Biochemist: The target is a bacterial C_GCAxxG_C_C family protein: MKKIAKEFHQQRRGNCAQSVAYAWGQKFPGGRGVEDVFAGCGAGRAPGGLCGALHASCTLAGTAAEQSIKQSFAEKTGGHLTCKEIRAAKRVPCADCVEIAAELLENHARRS

The starting design is an 88-residue minibinder: QNFKRKAKRMMEVELIAPKGIRIRVILFDIDGKGKFDAAEMRFNKKPIVPLSSKREIVMALITVMRVAEALKRTYGDKVKLTIRELKQ

Folding the sequences together gives this model.
Amino acid sequence: MKKIAKEFHQQRRGNCAQSVAYAWGQKFPGGRGVEDVFAGCGAGRAPGGLCGALHASCTLAGTAAEQSIKQSFAEKTGGHLTCKEIRAAKRVPCADCVEIAAELLENHARRS
Amino acid sequence: QNFKRKAKRMMEVELIAPKGIRIRVILFDIDGKGKFDAAEMRFNKKPIVPLSSKREIVMALITVMRVAEALKRTYGDKVKLTIRELKQ
């Protein structure tokens, strides 16, 4: 999942949220095309200013998994959840956030 | 597609939200046994995705519900989720 998401994003086929959602749809046929829902969720435009990749991962994993995914994501980004915080810290590039979020989503799906 | 011509009953689950979001899942009871054993799913204007296993159909419905929940946090009552029987 994370390689598919990273490649989609590197190819500039969509924003970071769409990249995670696209990778989900490649693994789960019932999710194919879901990336269109996240077209407006890049560059801090996700609800609460969340990292778009994180937002897509939380949405697709469901409410029960949201806090666990957020906690794990924060641990890998230096304690940050929002695009503003991540950009200000300058430690984790957007492409890495896409990989982190996609991996967390895939790991959650495996436990189900 | 073929499911519409074959189905004994059809149900539509449709999610409409701001910013042009429209997601449709059409469920088909092909053999008339009262179970939906096929579906078609469409996110916005993307190509229709046929679904033919129970796992795929359940995942599609779960995905619609999860997306609806997330969108309601942003847009409130502007998000419309409808379920209706389609007549043949």
């Amino acid at each position: 999942m994370k390689k598919i998401a990273k490649e989609f994003h590197q190819q500039r086929r969509g924003n970071c949220a769409q990249s995670v959602a696209y990778a989900w749809g490649q693994k789960f046929p019932g999710g194919r095309g879901v990336e269109d829902v996240f077209a407006g969720c890049g560059a801090g435009r996700a609800p609460g200013g969340l990292c778009g990749a994180l937002h897509a991962s939380c949405t697709l994993a469901g409410t029960a998994a949201e806090q666990s995914i957020k906690q794990s994501f924060a641990e890998k980004t230096g304690g940050h959840l929002t695009c503003k915080e991540i950009r200000a810290a300058k430690r984790v590039p957007c492409a890495d956030c896409v990989e982190i979020a996609a991996e967390l989503l895939e790991n959650h799906a495996r436990r189900s | 597609q073929n499911f519409k011509r074959k189905a004994k009953r059809m149900m539509e689950v449709e999610l409409i939200a701001p910013k042009g979001i429209r997601i449709r899942v059409i469920l088909f009871d092909i053999d008339g046994k009262g179970k939906f054993d096929a579906a078609e799913m469409r996110f916005n204007k993307k190509p229709i995705v046929p679904l033919s296993s129970k796992r795929e159909i359940v995942m599609a419905l779960i995905t619609v519900m999860r997306v609806a929940e997330a969108l309601k946090r942003t847009y409130g009552d502007k998000v419309k989720l409808t379920i209706r029987e389609l007549k043949q």

Where do they meet?

Structural biologist: The binder's strands 3 and 4 and the loop between them cover the target from P29 to D36. Its helix 1 meets target W24, F28 to G30, V37, T59 to T63, and E66. These structures and all effects on binding are a model's predictions, presumably reasonable but unmeasured.

Biochemist: Call the best design so far the template. The first candidate is R66M. Binder R66 hydrogen-bonds to the backbone of target L60 and A61 and rests against A61 and G62. Does the variant retain, exceed or fall short of the template's binding?

Structural biologist: It is predicted to fall far short, and the model finds no reliable way to dock it. Methionine's side chain cannot donate those hydrogen bonds, which probably anchor the helix.

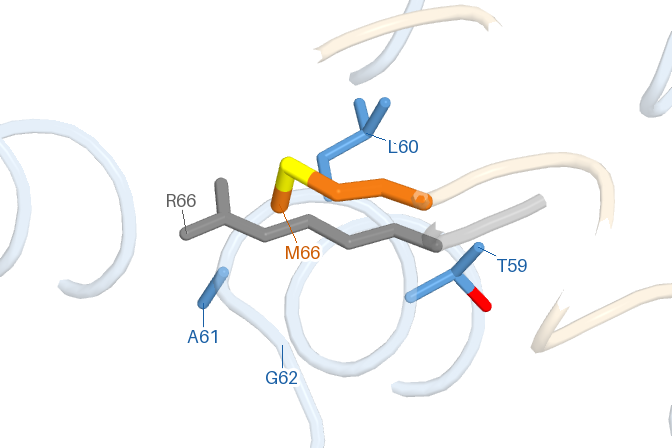
Binder R66M beside target T59, L60, A61 and G62, with the old side chain gray, the new one orange and target residues blue. Only one of the repeated predictions is pictured each time, with dashes for its possible hydrogen bonds; the description keeps to bonds found in a majority of the models.

Biochemist: Binder N44 grazes target D36, and binder L51 lies against target P29 and G30. Is binding lower or higher after N44H with L51M?

Structural biologist: Neither; predicted binding is essentially the same, so the template stays. H44 still grazes D36, while M51 keeps only G30. Methionine may be an adequate hydrophobic substitute.

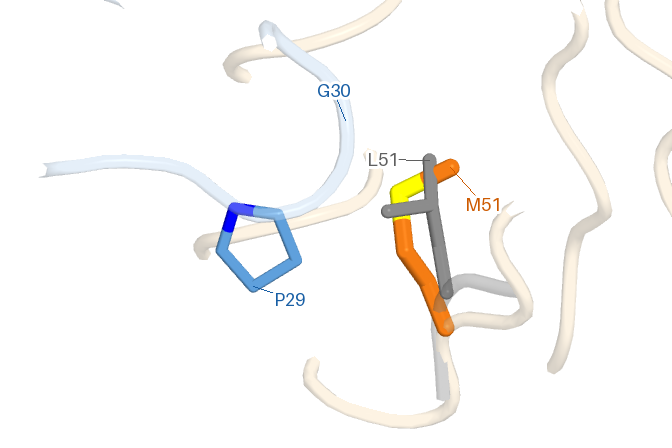
Binder L51M beside target P29 and G30.

Biochemist: On the binder's helix, T63 lightly touches target W24, G30, V34 and L60, and V67 meets target V37. Does T63F with V67Y favor binding or disfavor it?

Structural biologist: The pair strongly disfavors it in the prediction, leaving no dependable placement. Two aromatic rings may overcrowd this helix face, though neither can be blamed individually.

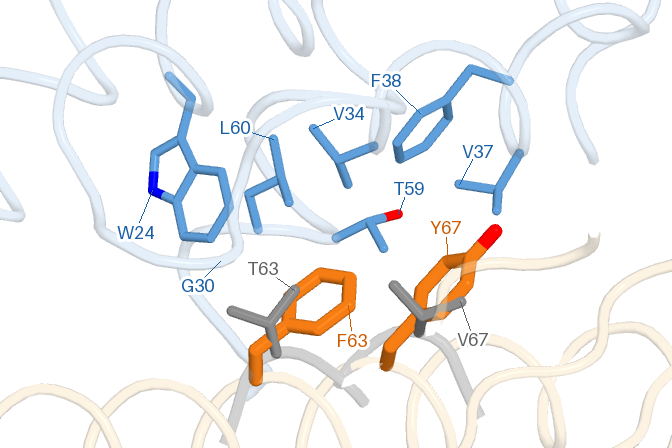
Binder T63F and V67Y among target residues including W24, V34, V37 and L60.

Biochemist: Binder A70 sits against target T59. How does the A70V candidate bind compared with the template?

Structural biologist: More weakly, by prediction. V70 still meets T59, but binder K46, V49 and L51 lose their contacts with target E35, R32 and G30, respectively. Valine's branching close to the backbone may nudge the binder out of position.

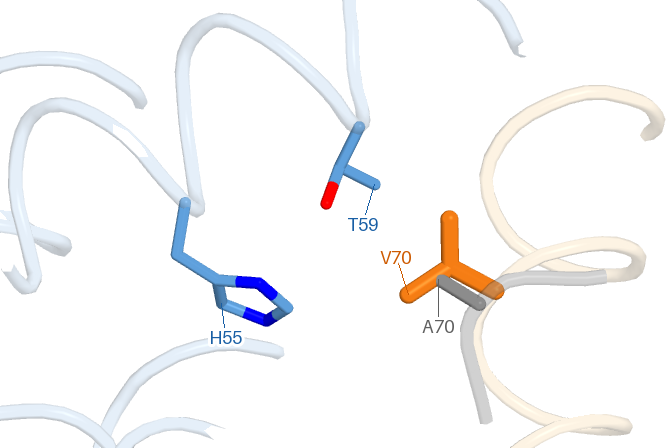
Binder A70V beside target H55 and T59.

Biochemist: Binder F43, on strand 3, covers target G31 through V34, while binder R66 bonds to the backbone of target L60 and A61. What does F43H with R66M do to binding?

Structural biologist: It greatly weakens predicted binding, and the complex becomes uncertain. R66M does that alone, so this says little about the histidine.

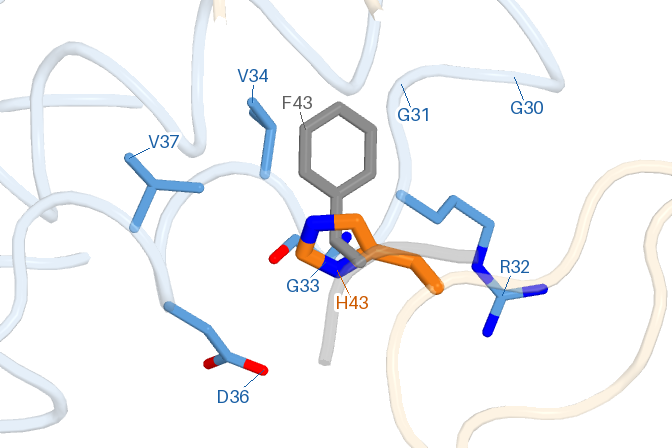
Binder F43H beside target G30 through V34, D36 and V37.

Biochemist: Binder K45 is a loop residue with no consistent target contact. Is K45T something I'd regret ordering?

Structural biologist: Not really; expected binding is about unchanged, and the template stays. Threonine makes no lasting contact either, which probably explains the tolerance.

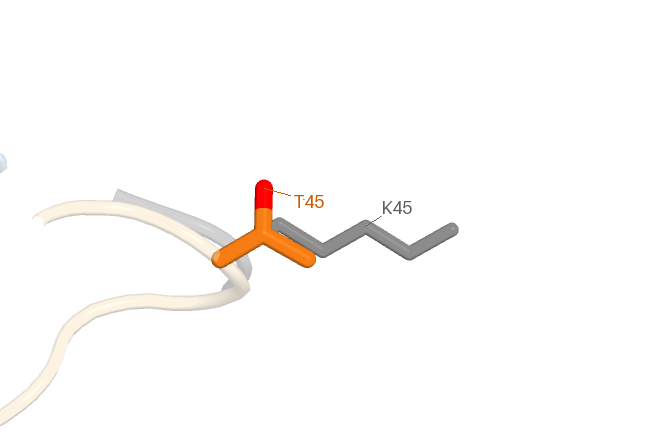
Binder K45T, with no target residue near enough to draw.

Biochemist: R66N replaces the binder arginine that bonds to the backbone of target L60 and A61 and touches G62. Does it match, exceed or fall short of the template?

Structural biologist: Its predicted binding far exceeds the template's, so it becomes the new template. N66 keeps the L60 hydrogen bond and the G62 contact, and binder I21 now reaches target V37. A shorter hydrogen-bond donor may hold the anchor while letting the binder settle closer.

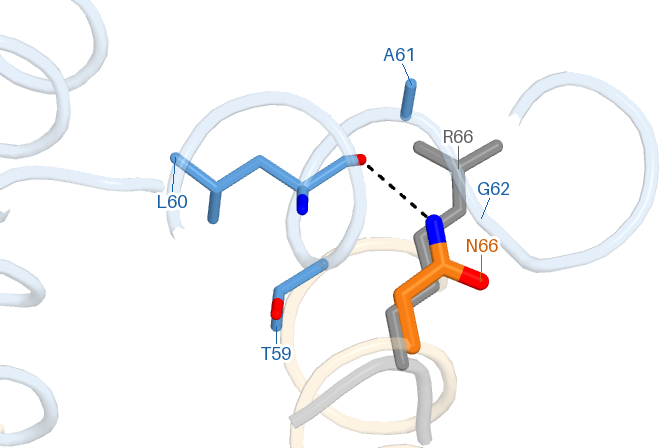
Binder R66N beside target T59, L60, A61 and G62.

Biochemist: Binder A70 still touches target T59. Is binding lower or higher after A70W?

Structural biologist: Lower, the model suggests. W70 spreads over target V37, F38, C41, H55 and T59, but binder R73 loses its salt bridge to target E66. Accommodating the ring may cost this template more than the added packing returns.

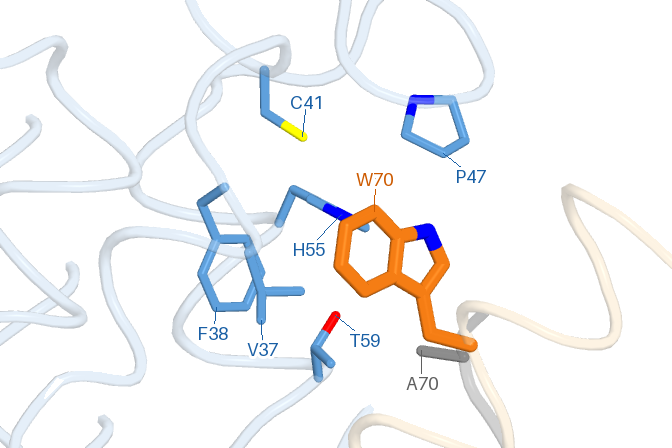
Binder A70W among target V37, F38, C41, P47, H55 and T59.

Biochemist: Binder T63 now brushes target W24, G30, G31, V34 and L60. Does T63H favor binding or disfavor it?

Structural biologist: It is predicted to disfavor it strongly. H63 hydrogen-bonds to target W24 and leans on W24 and F28. However, binder M59 loses W24, binder V49 loses target P29, and binder N44 loses a hydrogen bond this template makes to target D36. Together with the candidate containing T63F, this suggests little room for a ring.

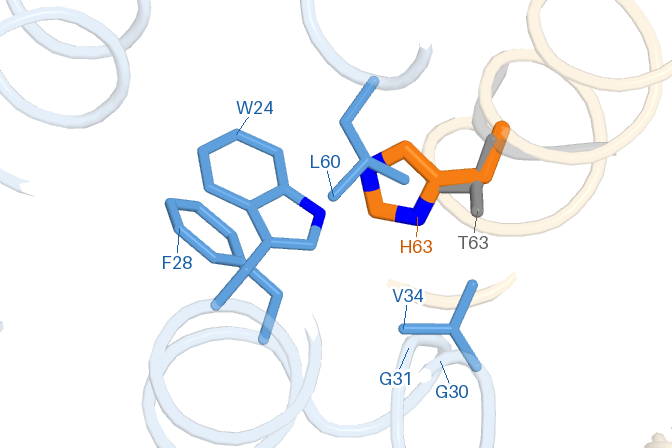
Binder T63H among target W24, F28, G30, G31, V34 and L60.

Biochemist: Binder E56, on the helix, only skims target P29 in this template. How does E56V compare?

Structural biologist: It is expected to bind much more weakly. V56 packs against P29, but binder V49 loses target R32, and binder L51 and A60 both lose target G30. The new hydrophobic contact may tilt the binder away from its neighboring ones.

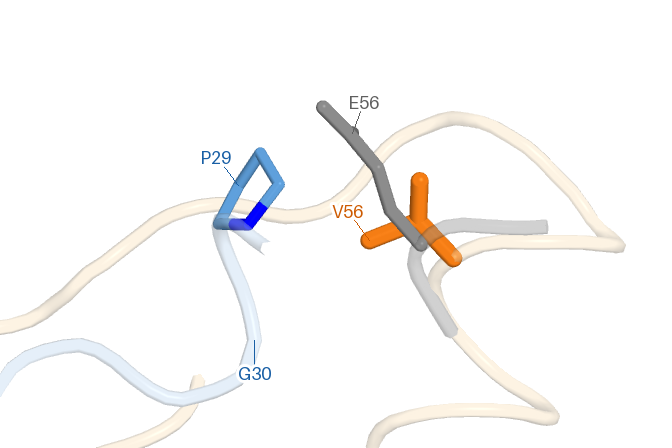
Binder E56V beside target P29 and G30.

Biochemist: Binder L51, on strand 4, covers target P29 and G30. What does L51Q do?

Structural biologist: It sharply weakens modelled binding. Q51 hardly reaches either residue, and binder N44, V49 and A60 lose their hydrogen bond or packing with target D36, P29 and G30, respectively. Since methionine seems tolerated, this proline and glycine surface probably prefers a nonpolar partner.

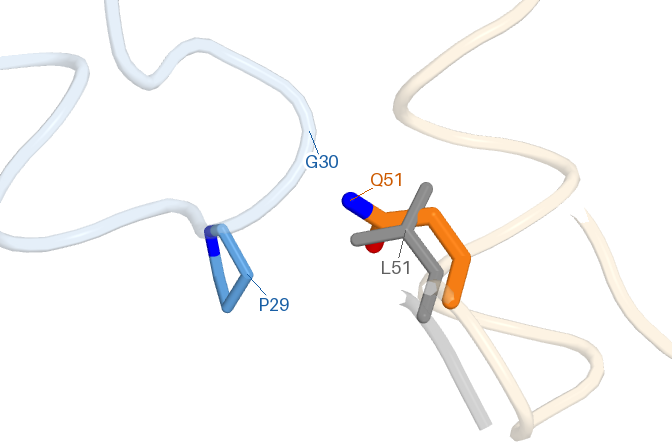
Binder L51Q beside target P29 and G30.

Biochemist: Neither binder S52, in a loop, nor V58, on the helix, regularly touches the target. Would I regret ordering S52E with V58E?

Structural biologist: Not really; predicted binding holds about level, and the template is unchanged. Neither glutamate engages the target, so their charges presumably matter little to the interface.

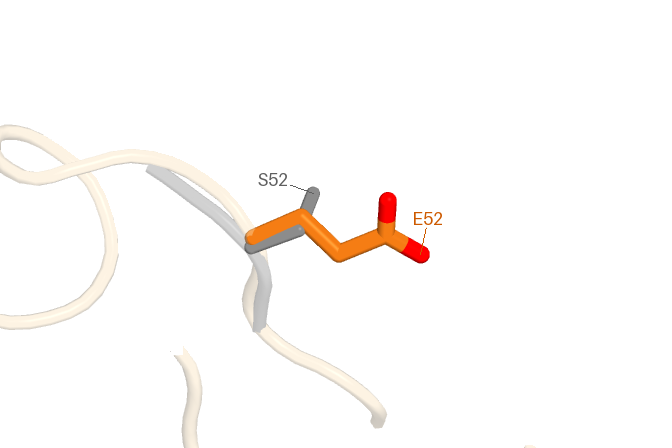
Binder S52E, with no target residue near enough to draw.

Biochemist: Binder K46 reaches from a loop to touch target G33 and form salt bridges with E35 and D36. Does K46G retain, exceed or fall short of the template's binding?

Structural biologist: It falls short in the prediction. Glycine keeps none of those contacts. Binder E56 gains packing on target P29, but binder N44 loses its bond to target D36, and binder V49 and V67 lose target P29 and V37, respectively. Losing the positive charge and loosening the loop could both contribute.

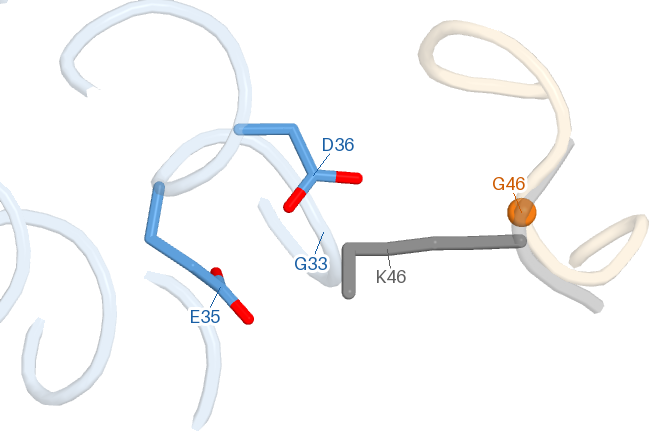
Binder K46G beside target G33, E35 and D36.

Biochemist: Binder M41, on strand 3, rests on target G30. Is binding lower or higher after M41V?

Structural biologist: Higher, as computed, so M41V joins R66N in the template. V41 touches the same glycine, so the contacts don't explain the gain. Valine suits beta strands and might steady this one.

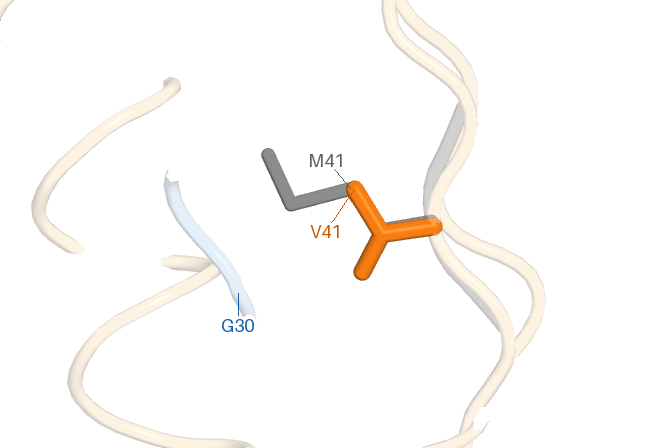
Binder M41V beside target G30.

Biochemist: With V41 in place, binder A70 still meets target T59. Does A70W favor binding or disfavor it here?

Structural biologist: Neither, it seems from the prediction, so the template keeps alanine. W70 again reaches target V37, F38, C41, H55 and T59, while binder V67 loses V37. This time binder R73's salt bridge is not lost, perhaps explaining why the ring breaks even.

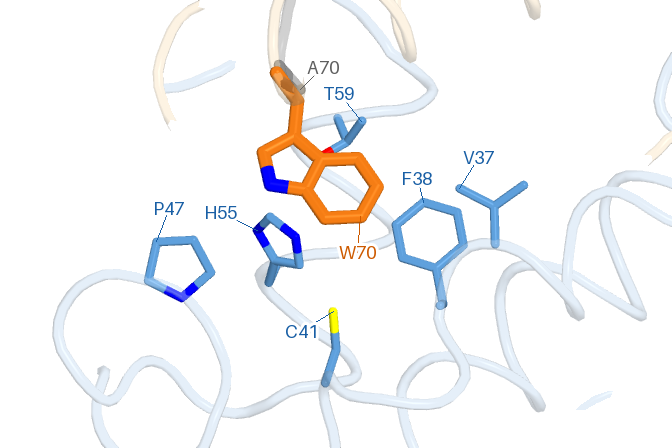
Binder A70W among target V37, F38, C41, P47, H55 and T59.

Biochemist: Another candidate pairs V13I with A70W. Binder V13, on strand 1, has no stable target contact, and A70 touches target T59. How does it bind compared with the template?

Structural biologist: More tightly, by prediction, and both mutations enter the template. W70 covers the same patch as before, while I13 stays off the target. Binder I23 and F43 gain target V37 as binder V67 and L71 lose it. Target D36 gains packing from binder N44 but loses its salt bridge with binder K46.

Only V13I separates this candidate from the previous one, so it appears to help when W70 is present, perhaps by adjusting the binder's internal packing. Its effect without W70 is unknown.

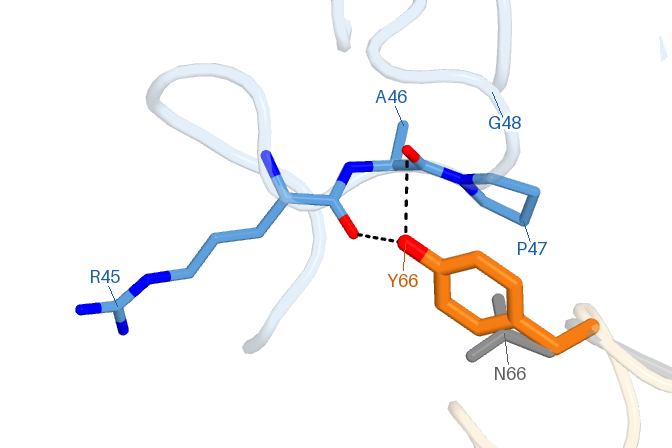
Binder N66Y, from a separate candidate, near target R45, A46, P47 and G48.



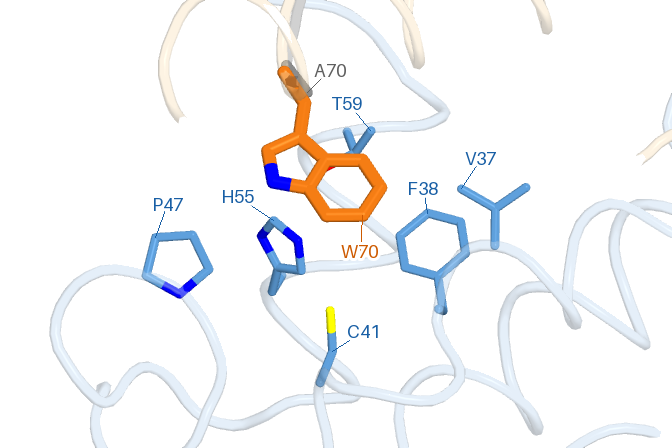
Binder A70W among target V37, F38, C41, P47, H55 and T59.

Biochemist: That skips a candidate that comes just before the V13I pair, built on the template carrying only R66N and M41V. There, binder F43 covers target G31 through V34, and binder N66 bonds to target L60's backbone and touches G62. What does F43V with N66Y do to binding?

Structural biologist: It greatly weakens predicted binding against that template, and neither mutation is kept. The binder docks differently: V43 has no lasting target contact, while Y66 bonds to the backbone of target R45 and A46 and rests on P47. Disturbing two anchors probably dislodges it, but their shares cannot be separated.

Biochemist: Return to the template with I13 and W70, where binder F43 spans target G31 through V34 and V37. Would I regret ordering F43V alone?

Structural biologist: Probably; predicted binding gets worse. V43 keeps only target G33. Binder V67 and L71 regain target V37, and binder K46 its D36 salt bridge, but binder I23, N44 and T63 lose packing on target V37, D36 and V34, respectively. Valine seems too small to cover this glycine-rich stretch.

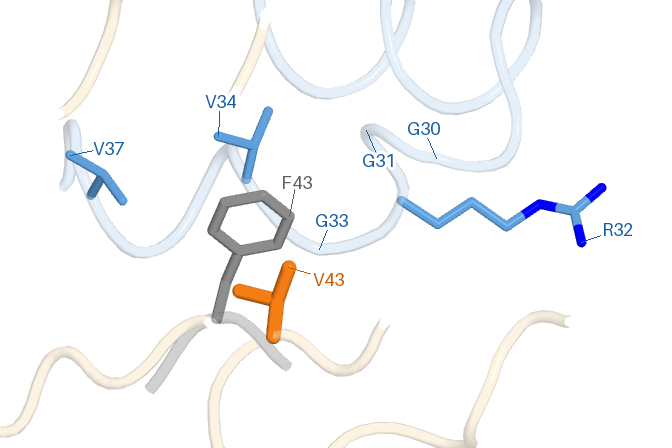
Binder F43V beside target G30 through V34 and V37.

Biochemist: Which design is best overall?

Structural biologist: The one carrying V13I, M41V, R66N and A70W, predicted to bind far better than the start, with a confidently modelled interface: QNFKRKAKRMMEIELIAPKGIRIRVILFDIDGKGKFDAAEVRFNKKPIVPLSSKREIVMALITVMNVAEWLKRTYGDKVKLTIRELKQ

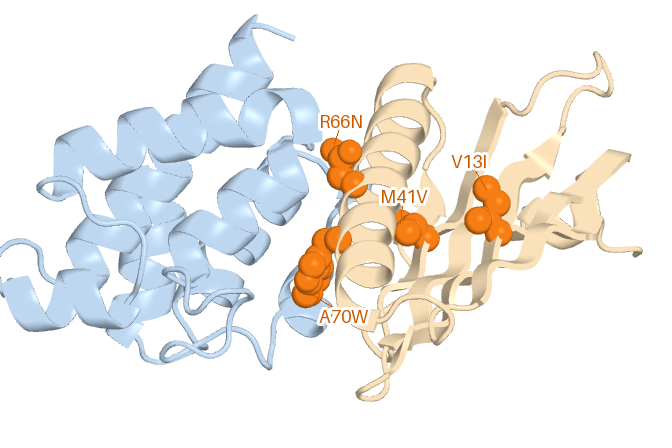
The final complex, with the target pale blue, the binder pale orange and side chains that differ from the start as orange spheres.

Biochemist: What does this target want from a binder?

Structural biologist: The predictions favor a short hydrogen-bond donor, asparagine, at binder position 66, facing target L60's backbone. On the binder's strands, they favor phenylalanine at 43 over target G31 through V34, a nonpolar side chain at 51 by target P29 and G30, and valine at 41. Lysine at binder 46 suits the target's acidic E35 and D36.

On the binder's helix, they favor a small side chain at 63, where threonine ends up hydrogen-bonded to target W24. Tryptophan at 70 comes out ahead only alongside I13. Binder M59, E69 and R73 also meet the target, though no candidate varies them, while binder 45, 52 and 58 appear tolerant.

The predictions argue against methionine at binder 66, rings at 63, glutamine at 51, glycine at 46, and valine at 43, 56 or 70. A new contact often fails to improve predicted binding when established ones are lost elsewhere.